# Shaping a minibinder against a DUF1780 domain-containing protein

The target, a DUF1780 domain-containing protein from Gammaproteobacteria: MDDYVKSVKQGLEESRKFFGNKNKPARELWVLREFLSYLPVEFDESELSESDQEPNDVFYLGYGFQIKEVLSPSRKRGKEYKDKLGSITENTKPEDFIEQYSPIHIPLSESLPRVASELSRHREEKYSNDTGNIDVLVYLNLSDTTYTNEPVKYSSAEFTLWKSVSLVSNNCAIVLACNEQSNELLSGQIGVLHVKN

The starting binder, 79 residues long: MSFDKSKYSPEKIKEAEELANEIFNDQNELKKAEDIVETEEEKDLLVDVLAEQASKHGIGMDKLMHLLSMIKNAVKNKL

This is the structural model for those sequences.
Amino acid sequence: MDDYVKSVKQGLEESRKFFGNKNKPARELWVLREFLSYLPVEFDESELSESDQEPNDVFYLGYGFQIKEVLSPSRKRGKEYKDKLGSITENTKPEDFIEQYSPIHIPLSESLPRVASELSRHREEKYSNDTGNIDVLVYLNLSDTTYTNEPVKYSSAEFTLWKSVSLVSNNCAIVLACNEQSNELLSGQIGVLHVKN
Amino acid sequence: MSFDKSKYSPEKIKEAEELANEIFNDQNELKKAEDIVETEEEKDLLVDVLAEQASKHGIGMDKLMHLLSMIKNAVKNKL
Repeated sequence: MDDYVKSVKQGLEESRKFFGNKNKPARELWVLREFLSYLPVEFDESELSESDQEPNDVFYLGYGFQIKEVLSPSRKRGKEYKDKLGSITENTKPEDFIEQYSPIHIPLSESLPRVASELSRHREEKYSNDTGNIDVLVYLNLSDTTYTNEPVKYSSAEFTLWKSVSLVSNNCAIVLACNEQSNELLSGQIGVLHVKN
Repeated sequence: MSFDKSKYSPEKIKEAEELANEIFNDQNELKKAEDIVETEEEKDLLVDVLAEQASKHGIGMDKLMHLLSMIKNAVKNKL
């Protein structure tokens, strides 16, 4: 087996481990850190922490967030790693790892119905529709999708059943809605799309 | 994610940024890391630059974590 192929296999195994349950807090902190990197504020790493209290997964400056990941409808991350690792043989070559990266580049408004649907299901299944005191931060993780830098057309009414709804994706972030009890870190940012190019 | 650039020379930062951009465009460029990266400091810089630029290239957590793991393992065999 080529030394490069061995290195790729080791990387896949490490990535699979990172996405296991043991590393869930680290992934949640990563999502909040990524979201905060888009906001027009100075970031203070010392104010970022894991939560030990439901409903919050993470804290920043004493503000709690619950993290919700939204994947492509048919995506099963664990199966993806199992299939990739299982495909590696003694005949595997470096060129077998060439992945085409051809992201689609669409308005964020096109993905928001899926976000709203997943949040509605999450409210019902986990909180019995009692979410007015929960700040949720969505990690919108659709395969090979990036978002255009254009005003986002959406109805905030779809998101007002939460204390607040914020979103971060592969290349953008936005605060979609805040209720009356929302914190000032978010309320000044409602509807403002931040994009990194 | 930004990182403290003051501990690196501007020339090394530029080299790492160019290599990172190549890697984002073609994963086979990971092989160049084995040849170009000669020190732990250079490895750490490349990791930091990849993490900083991932969102600019639309690279999310899954792909970023995989790339960082491959870089660390590829360079480990040469150091």

The binder's helix 4 lies along the target helix bearing Ser7, Val8, Gly11 and Glu14, and begins beside target Phe18, Phe19 and Trp30. Its helix 2 approaches target Tyr4 and Ile98. Every structure and binding outcome here is computed, and none comes from measurement.

Mutations are always in the binder, and each design is compared with the baseline, the best design so far.

## Helices 2 and 4 along the target's first helix

The first design has tyrosine in place of Lys31, arginine in place of Glu34 and histidine in place of Asn73. Predicted affinity rises, making this the baseline. In helix 2, Tyr31 keeps lysine's contact with target Tyr4 and adds Pro94, a good partner for a flat ring, while Arg34 only grazes the target. In helix 4, His73 retains the hydrogen bond to target Glu14 and also packs against Ser7. Broader packing may explain the gain.

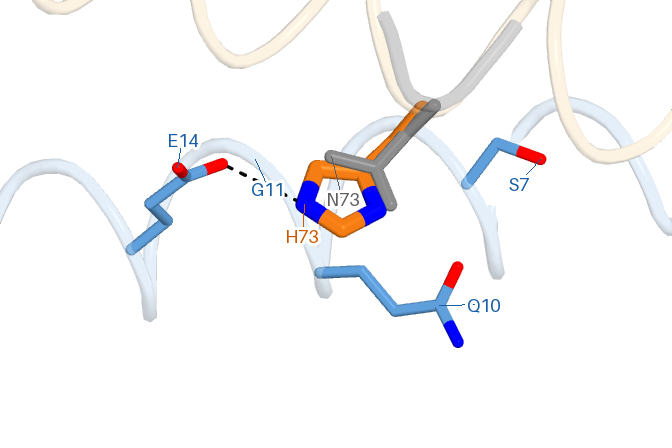
Histidine in place of Asn73 beside target Ser7, Gln10 and Glu14, with the old side chain gray, the new one orange and target residues blue. These views use one predicted model apiece and draw its polar contacts as dashes; a bond that most other predictions lack is treated as absent in the text.

Threonine in place of Arg34, asparagine in place of Ser69 and valine in place of Ala74 are together predicted to be neutral, and the baseline stays. Asn69 adds a hydrogen bond to target Ser15, and Val74 rests against Tyr4 and Ser7. However, Thr34 makes no lasting contact and binder His66 leaves target Leu12, so gains and losses may cancel.

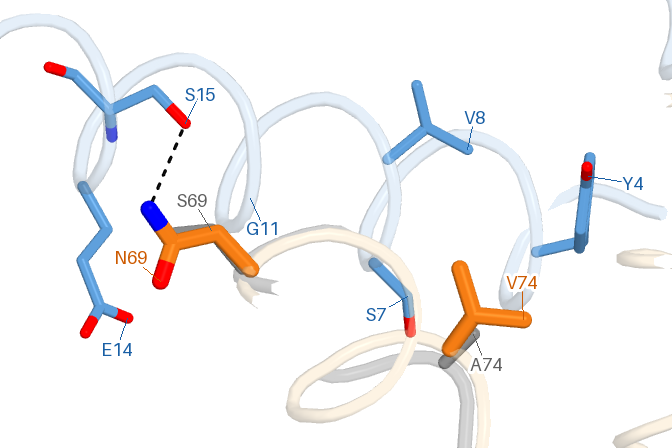
Asparagine in place of Ser69 and valine in place of Ala74, with target Tyr4, Ser7 and Ser15.

With glutamate in place of Arg34, leucine in place of Lys63, isoleucine in place of Leu64 and alanine in place of Ser69, computed binding goes down sharply. Leu63 still meets target Tyr101 but cannot form lysine's salt bridges to Glu99 and Asp144, a plausible cost. Glu34 has no steady partner, while positions 64 and 69 keep their contacts.

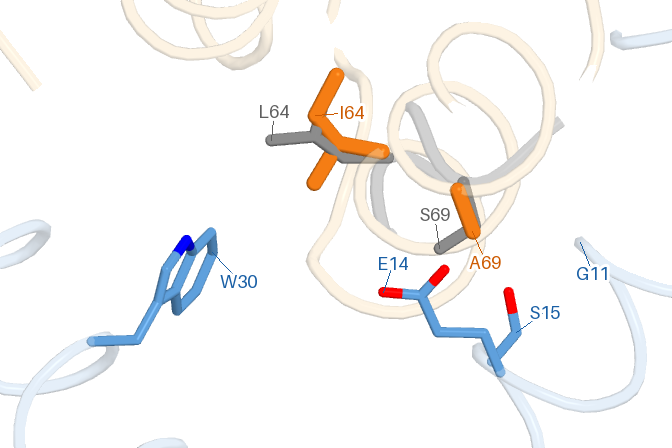
Alanine in place of Ser69 and isoleucine in place of Leu64, with target Gly11, Glu14 and Trp30.

Proline in place of Gln27, arginine in place of Lys63, asparagine in place of Ser69 and methionine in place of Ala74 are favored by the calculation and carried forward. Pro27 packs against target Ile98, which glutamine only brushed. Arg63 trades the salt bridges for a hydrogen bond to the backbone of target Glu99, Asn69 again bonds to Ser15, and Met74 touches lightly. No single mutation can take the credit.

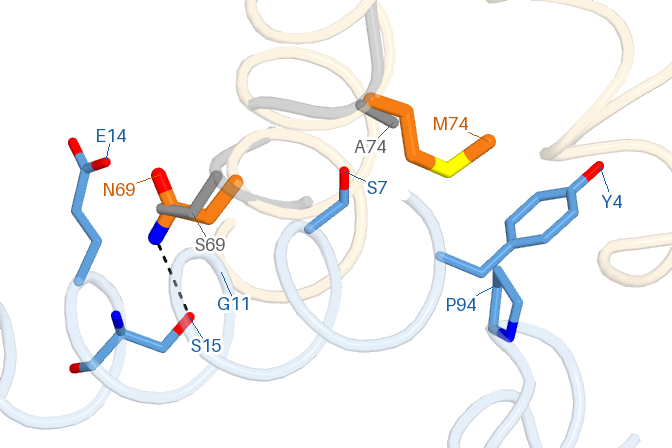
Asparagine in place of Ser69 and methionine in place of Ala74, with target Tyr4, Ser15 and Pro94.

## The start of helix 4 and its surroundings

Predicted affinity falls with glutamate in place of Pro27, phenylalanine in place of Lys56 and glutamate in place of Met61. Glu27 and Phe56 both gain contacts, so suspicion falls on Glu61. It occupies methionine's pocket among target Phe18, Phe19, Arg27, Trp30 and Tyr139, but brings a negative charge into largely aromatic surroundings, close to target Glu69.

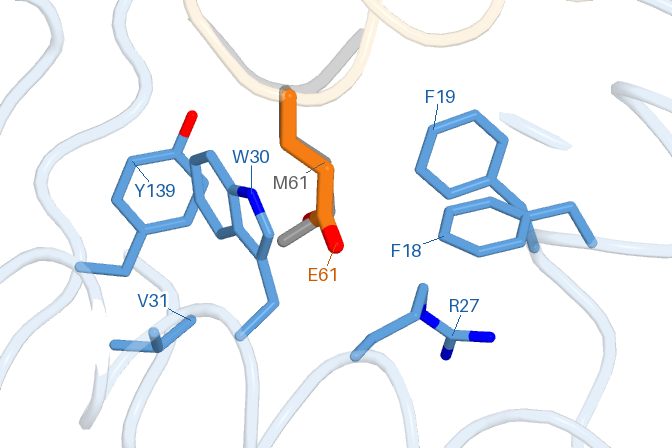
Glutamate in place of Met61, among target Phe18, Phe19, Trp30 and Tyr139.

Leucine in place of Pro27, tyrosine in place of Ser55 and glutamate in place of Asp62 are predicted to be harmful. Glu62 keeps the salt bridges to target Arg75 and Arg77 and adds a hydrogen bond to Tyr81, while Tyr55 settles against Asn170, Asn171 and Lys196. Leu27, though, leaves target Ile98, and binder Met1 loses its packing around target Trp30. These losses may outweigh the additions.

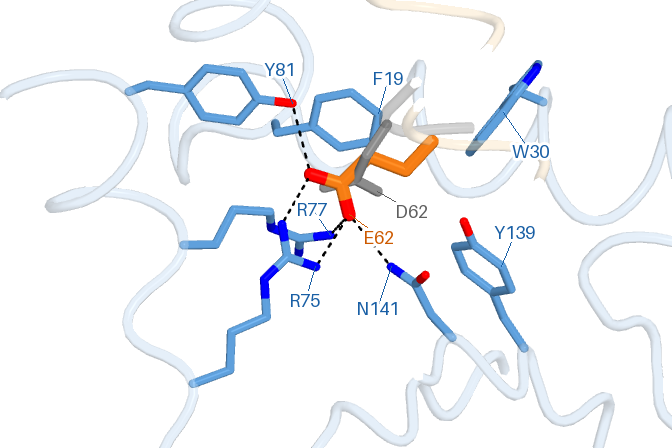
Glutamate in place of Asp62, with target Arg75, Arg77 and Tyr81.

A design with isoleucine in place of Leu30, alanine in place of Gly58 and tyrosine in place of Asp62 is strongly disfavored by the calculation. No reliable bound arrangement emerges, so explanations are tentative. Tyrosine lacks the charge that paired Asp62 with target Arg75 and Arg77, and alanine may strain the loop where Gly58 makes a backbone hydrogen bond to target Tyr101.

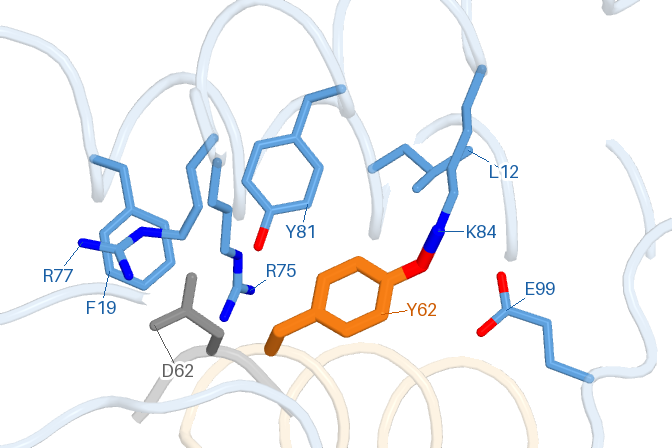
Tyrosine in place of Asp62, with target Phe19, Arg75 and Arg77.

## The middle of helix 4

Leucine in place of Met70, on its own, is predicted to be beneficial and joins the baseline. Methionine lay against target Val8 and Leu12, whereas leucine contacts Val8 and Ile98. Its compact, branched shape appears to suit this hydrophobic gap. Elsewhere, binder Tyr31 gains a hydrogen bond to target Glu95, and binder His66 gains one to target Tyr81.

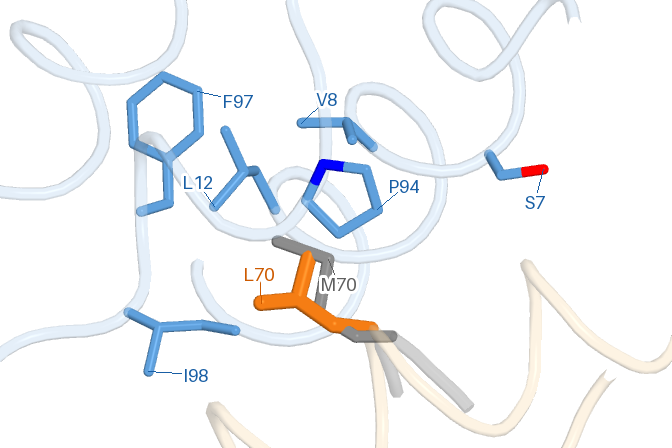
Leucine in place of Met70, with target Val8, Leu12 and Ile98.

Computed binding goes down steeply with tyrosine in place of Gly58, glutamine in place of His66 and phenylalanine in place of Leu70. Tyr58 loses the backbone bond to target Tyr101. Gln66 bonds to target Tyr81 and Lys84 but no longer to Phe97, and Phe70 exchanges Ile98 for Tyr4 and Ser7. All three give up a link to the same stretch of target, which may explain the drop.

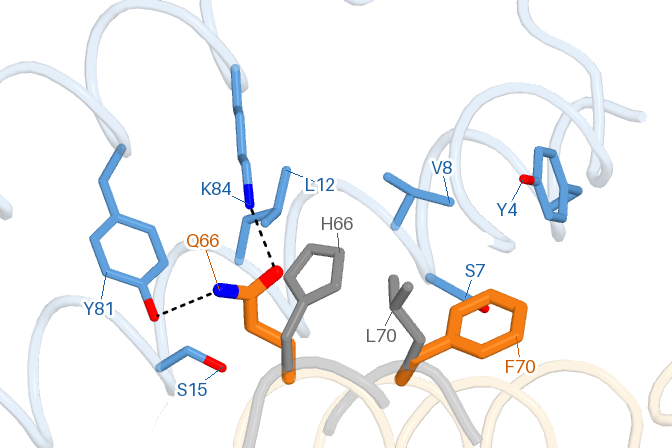
Glutamine in place of His66 and phenylalanine in place of Leu70, with target Tyr4, Val8, Tyr81 and Lys84.

Phenylalanine in place of both Met61 and Asn69, with isoleucine in place of Leu70, is predicted to be highly deleterious. Phe61 keeps methionine's partners, so its contacts explain little. Phe69 packs more widely but cannot hydrogen-bond to target Ser15, and Ile70 touches Gly11 instead of Ile98. Hydrophobicity alone seems insufficient without the matching shape.

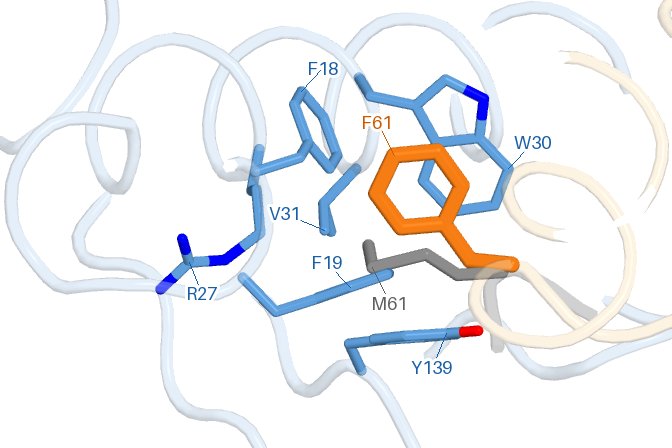
Phenylalanine in place of Met61, among target Phe18, Phe19, Trp30 and Tyr139.

Next come arginine in place of Leu70, proline in place of His73 and arginine in place of Asn77, and predicted affinity falls a long way. Arg70 forms a salt bridge to target Glu99 but abandons Ile98. Pro73 loses the bonds to target Ser7 and Glu14 and, lacking a backbone amide hydrogen, may distort the helix. The binder's Arg77 replaces neither of asparagine's bonds to target Ser7 and Gln10.

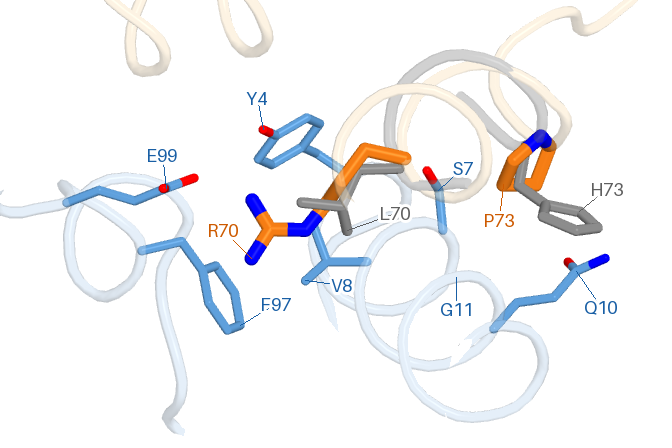
Arginine in place of Leu70 and proline in place of His73, with target Ser7, Val8, Gln10 and Glu99.

## Helix 2 and the neighboring contacts

Isoleucine in place of Leu30, valine in place of Arg34, leucine in place of His66 and serine in place of Asn69 are predicted to be harmless, leaving the baseline unchanged. Val34 loses arginine's salt bridge to target Asp2, Ser69 loses the Ser15 bond, and Ile30 keeps Pro94 but not Ile98. Leu66 makes only glancing contacts. New links from binder Asn25 and Pro27 to target Gln100 may compensate.

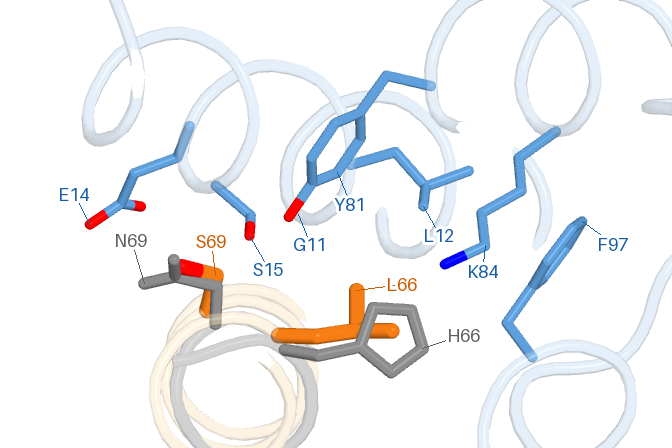
Leucine in place of His66 and serine in place of Asn69, with target Ser15, Tyr81 and Phe97.

Restoring lysine in place of Tyr31, glutamate in place of Arg34 and alanine in place of Met74 is disfavored by the calculation. All three baseline residues pack against target Tyr4, and their replacements at most skim it. Tyr31's bond to target Glu95 and Arg34's salt bridge to Asp2 also disappear. Since valine at 34 was tolerated, the cluster may matter more than that salt bridge.

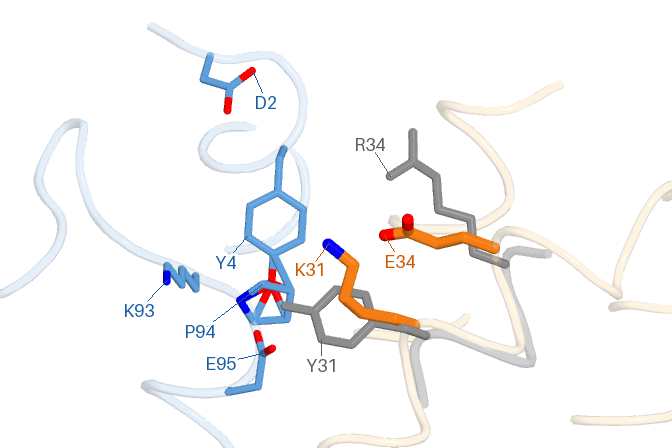
Glutamate in place of Arg34 and lysine in place of Tyr31, with target Asp2, Tyr4, Pro94 and Glu95.

With tryptophan in place of Arg34, glutamine in place of Gly58, tyrosine in place of Met61 and serine in place of His66, computed binding goes down drastically. The complex is too uncertain for new contacts to be read. Losing the loop glycine or crowding methionine's pocket could be responsible, but the mutations cannot be separated.

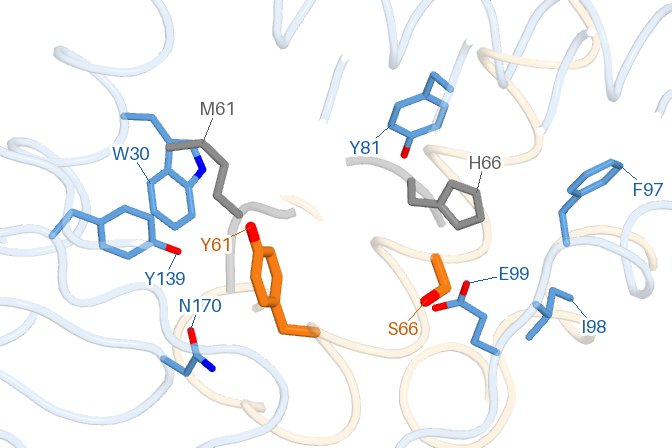
Tyrosine in place of Met61 and serine in place of His66, laid onto the baseline's pose beside target Trp30, Tyr81 and Tyr139.

## Helices 3 and 4

Lysine in place of Asn28, leucine in place of Lys43 and leucine in place of His66 are predicted to be helpful, and this design becomes the baseline. Position 28 still only grazes target Glu95, and position 43 stays off the interface. Leu66 exchanges histidine's hydrogen bonds for nonpolar packing against target Phe97 and Ile98. That is a plausible source of the gain, although Leu66 also appeared in a neutral design, where it made little contact.

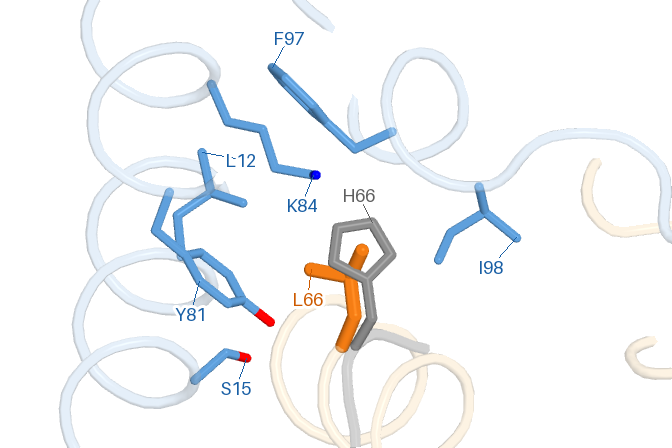
Leucine in place of His66, with target Tyr81, Phe97 and Ile98.

Predicted affinity falls when the only mutation is arginine in place of Leu66. The packing against target Phe97 and Ile98 disappears, and the new positive charge sits near target Arg75 and Lys84. Lost hydrophobic contact and charge repulsion probably both contribute.

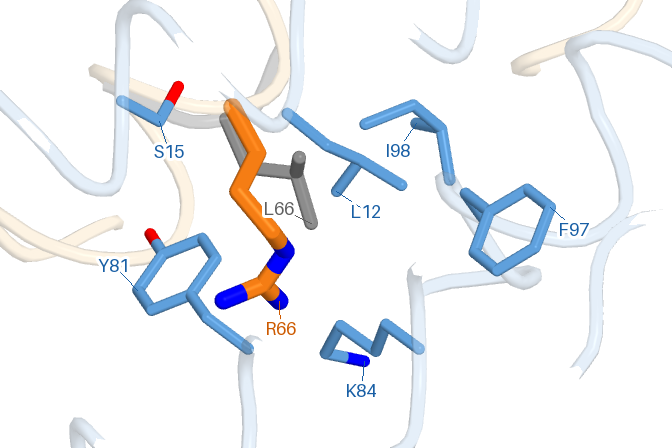
Arginine in place of Leu66, with target Lys84, Phe97 and Ile98.

Asparagine in place of Lys56, in helix 3, leaves computed binding about level and is not kept. Lysine rested against target Asn197, while the shorter asparagine just brushes Lys196 and Asn197. This contact at the target's chain end seems to contribute little.

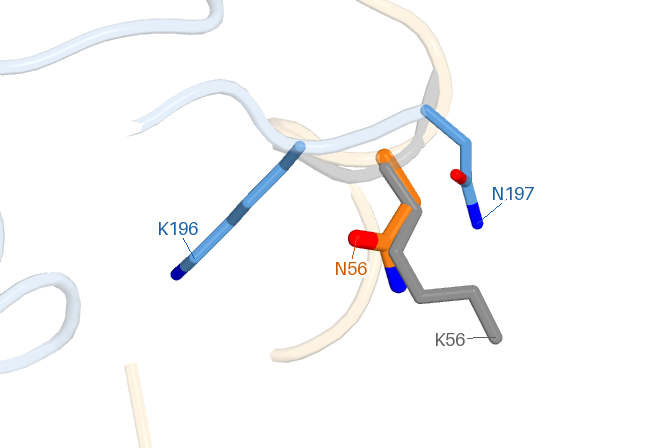
Asparagine in place of Lys56, with target Lys196 and Asn197.

Glutamine in place of Tyr31, phenylalanine in place of Leu66 and proline in place of Leu70 are predicted to be very harmful. Gln31 holds none of tyrosine's contacts. Phe66 shifts toward target Tyr81 and Lys84, while Pro70 lies against Val8, Gly11 and Leu12 and may bend helix 4. Neither reaches target Ile98 as the leucines did.

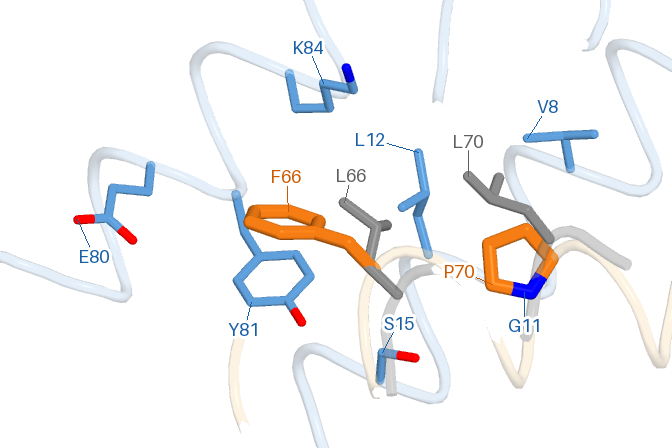
Proline in place of Leu70 and phenylalanine in place of Leu66, with target Val8, Leu12, Tyr81 and Lys84.

## The whole interface

The best design is the baseline that introduced Lys28, Leu43 and Leu66. The calculation favors it far above the start, and its interface is predicted with confidence.

Its sequence: MSFDKSKYSPEKIKEAEELANEIFNDPKELYKARDIVETEEELDLLVDVLAEQASKHGIGMDRLMLLLNLIKHMVKNKL

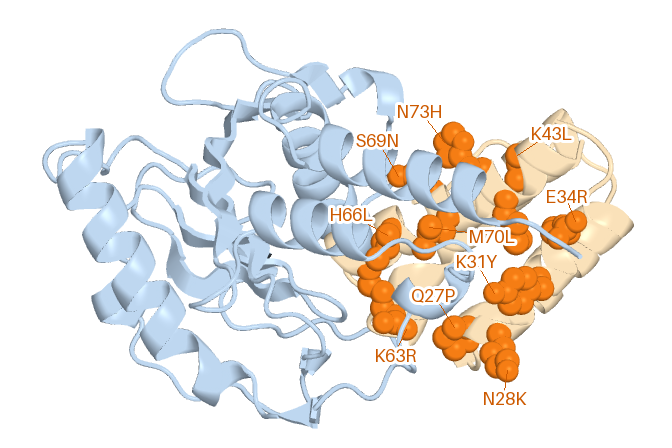
The final complex, with the target pale blue, the binder pale orange and side chains that differ from the start as orange spheres.

The predictions favor a hydrophobic face on helix 4: methionine at 61 in the target's aromatic pocket, leucine at 66 against Phe97 and Ile98, and leucine at 70 between Val8 and Ile98. Single mutations support the choices at 66 and 70, while the other preferences are inferred from combinations.

Around this core, the favored binder has an acid at 62 for target Arg75 and Arg77, a hydrogen-bond donor at 63 for Glu99, and polar residues at 69, 73 and 77 for Ser15, Glu14 and Gln10. Glycine at 58 supplies a backbone bond to target Tyr101. In helix 2, Pro27 meets target Ile98, and Tyr31 joins Arg34 and helix 4's Met74 around target Tyr4.

The predictions argue against positive charge at 66 and, less directly, against charge or aromatic rings at 61 and 70, proline within helix 4, and replacing Gly58. Added contacts at 55 and 56 bring no evident predicted benefit.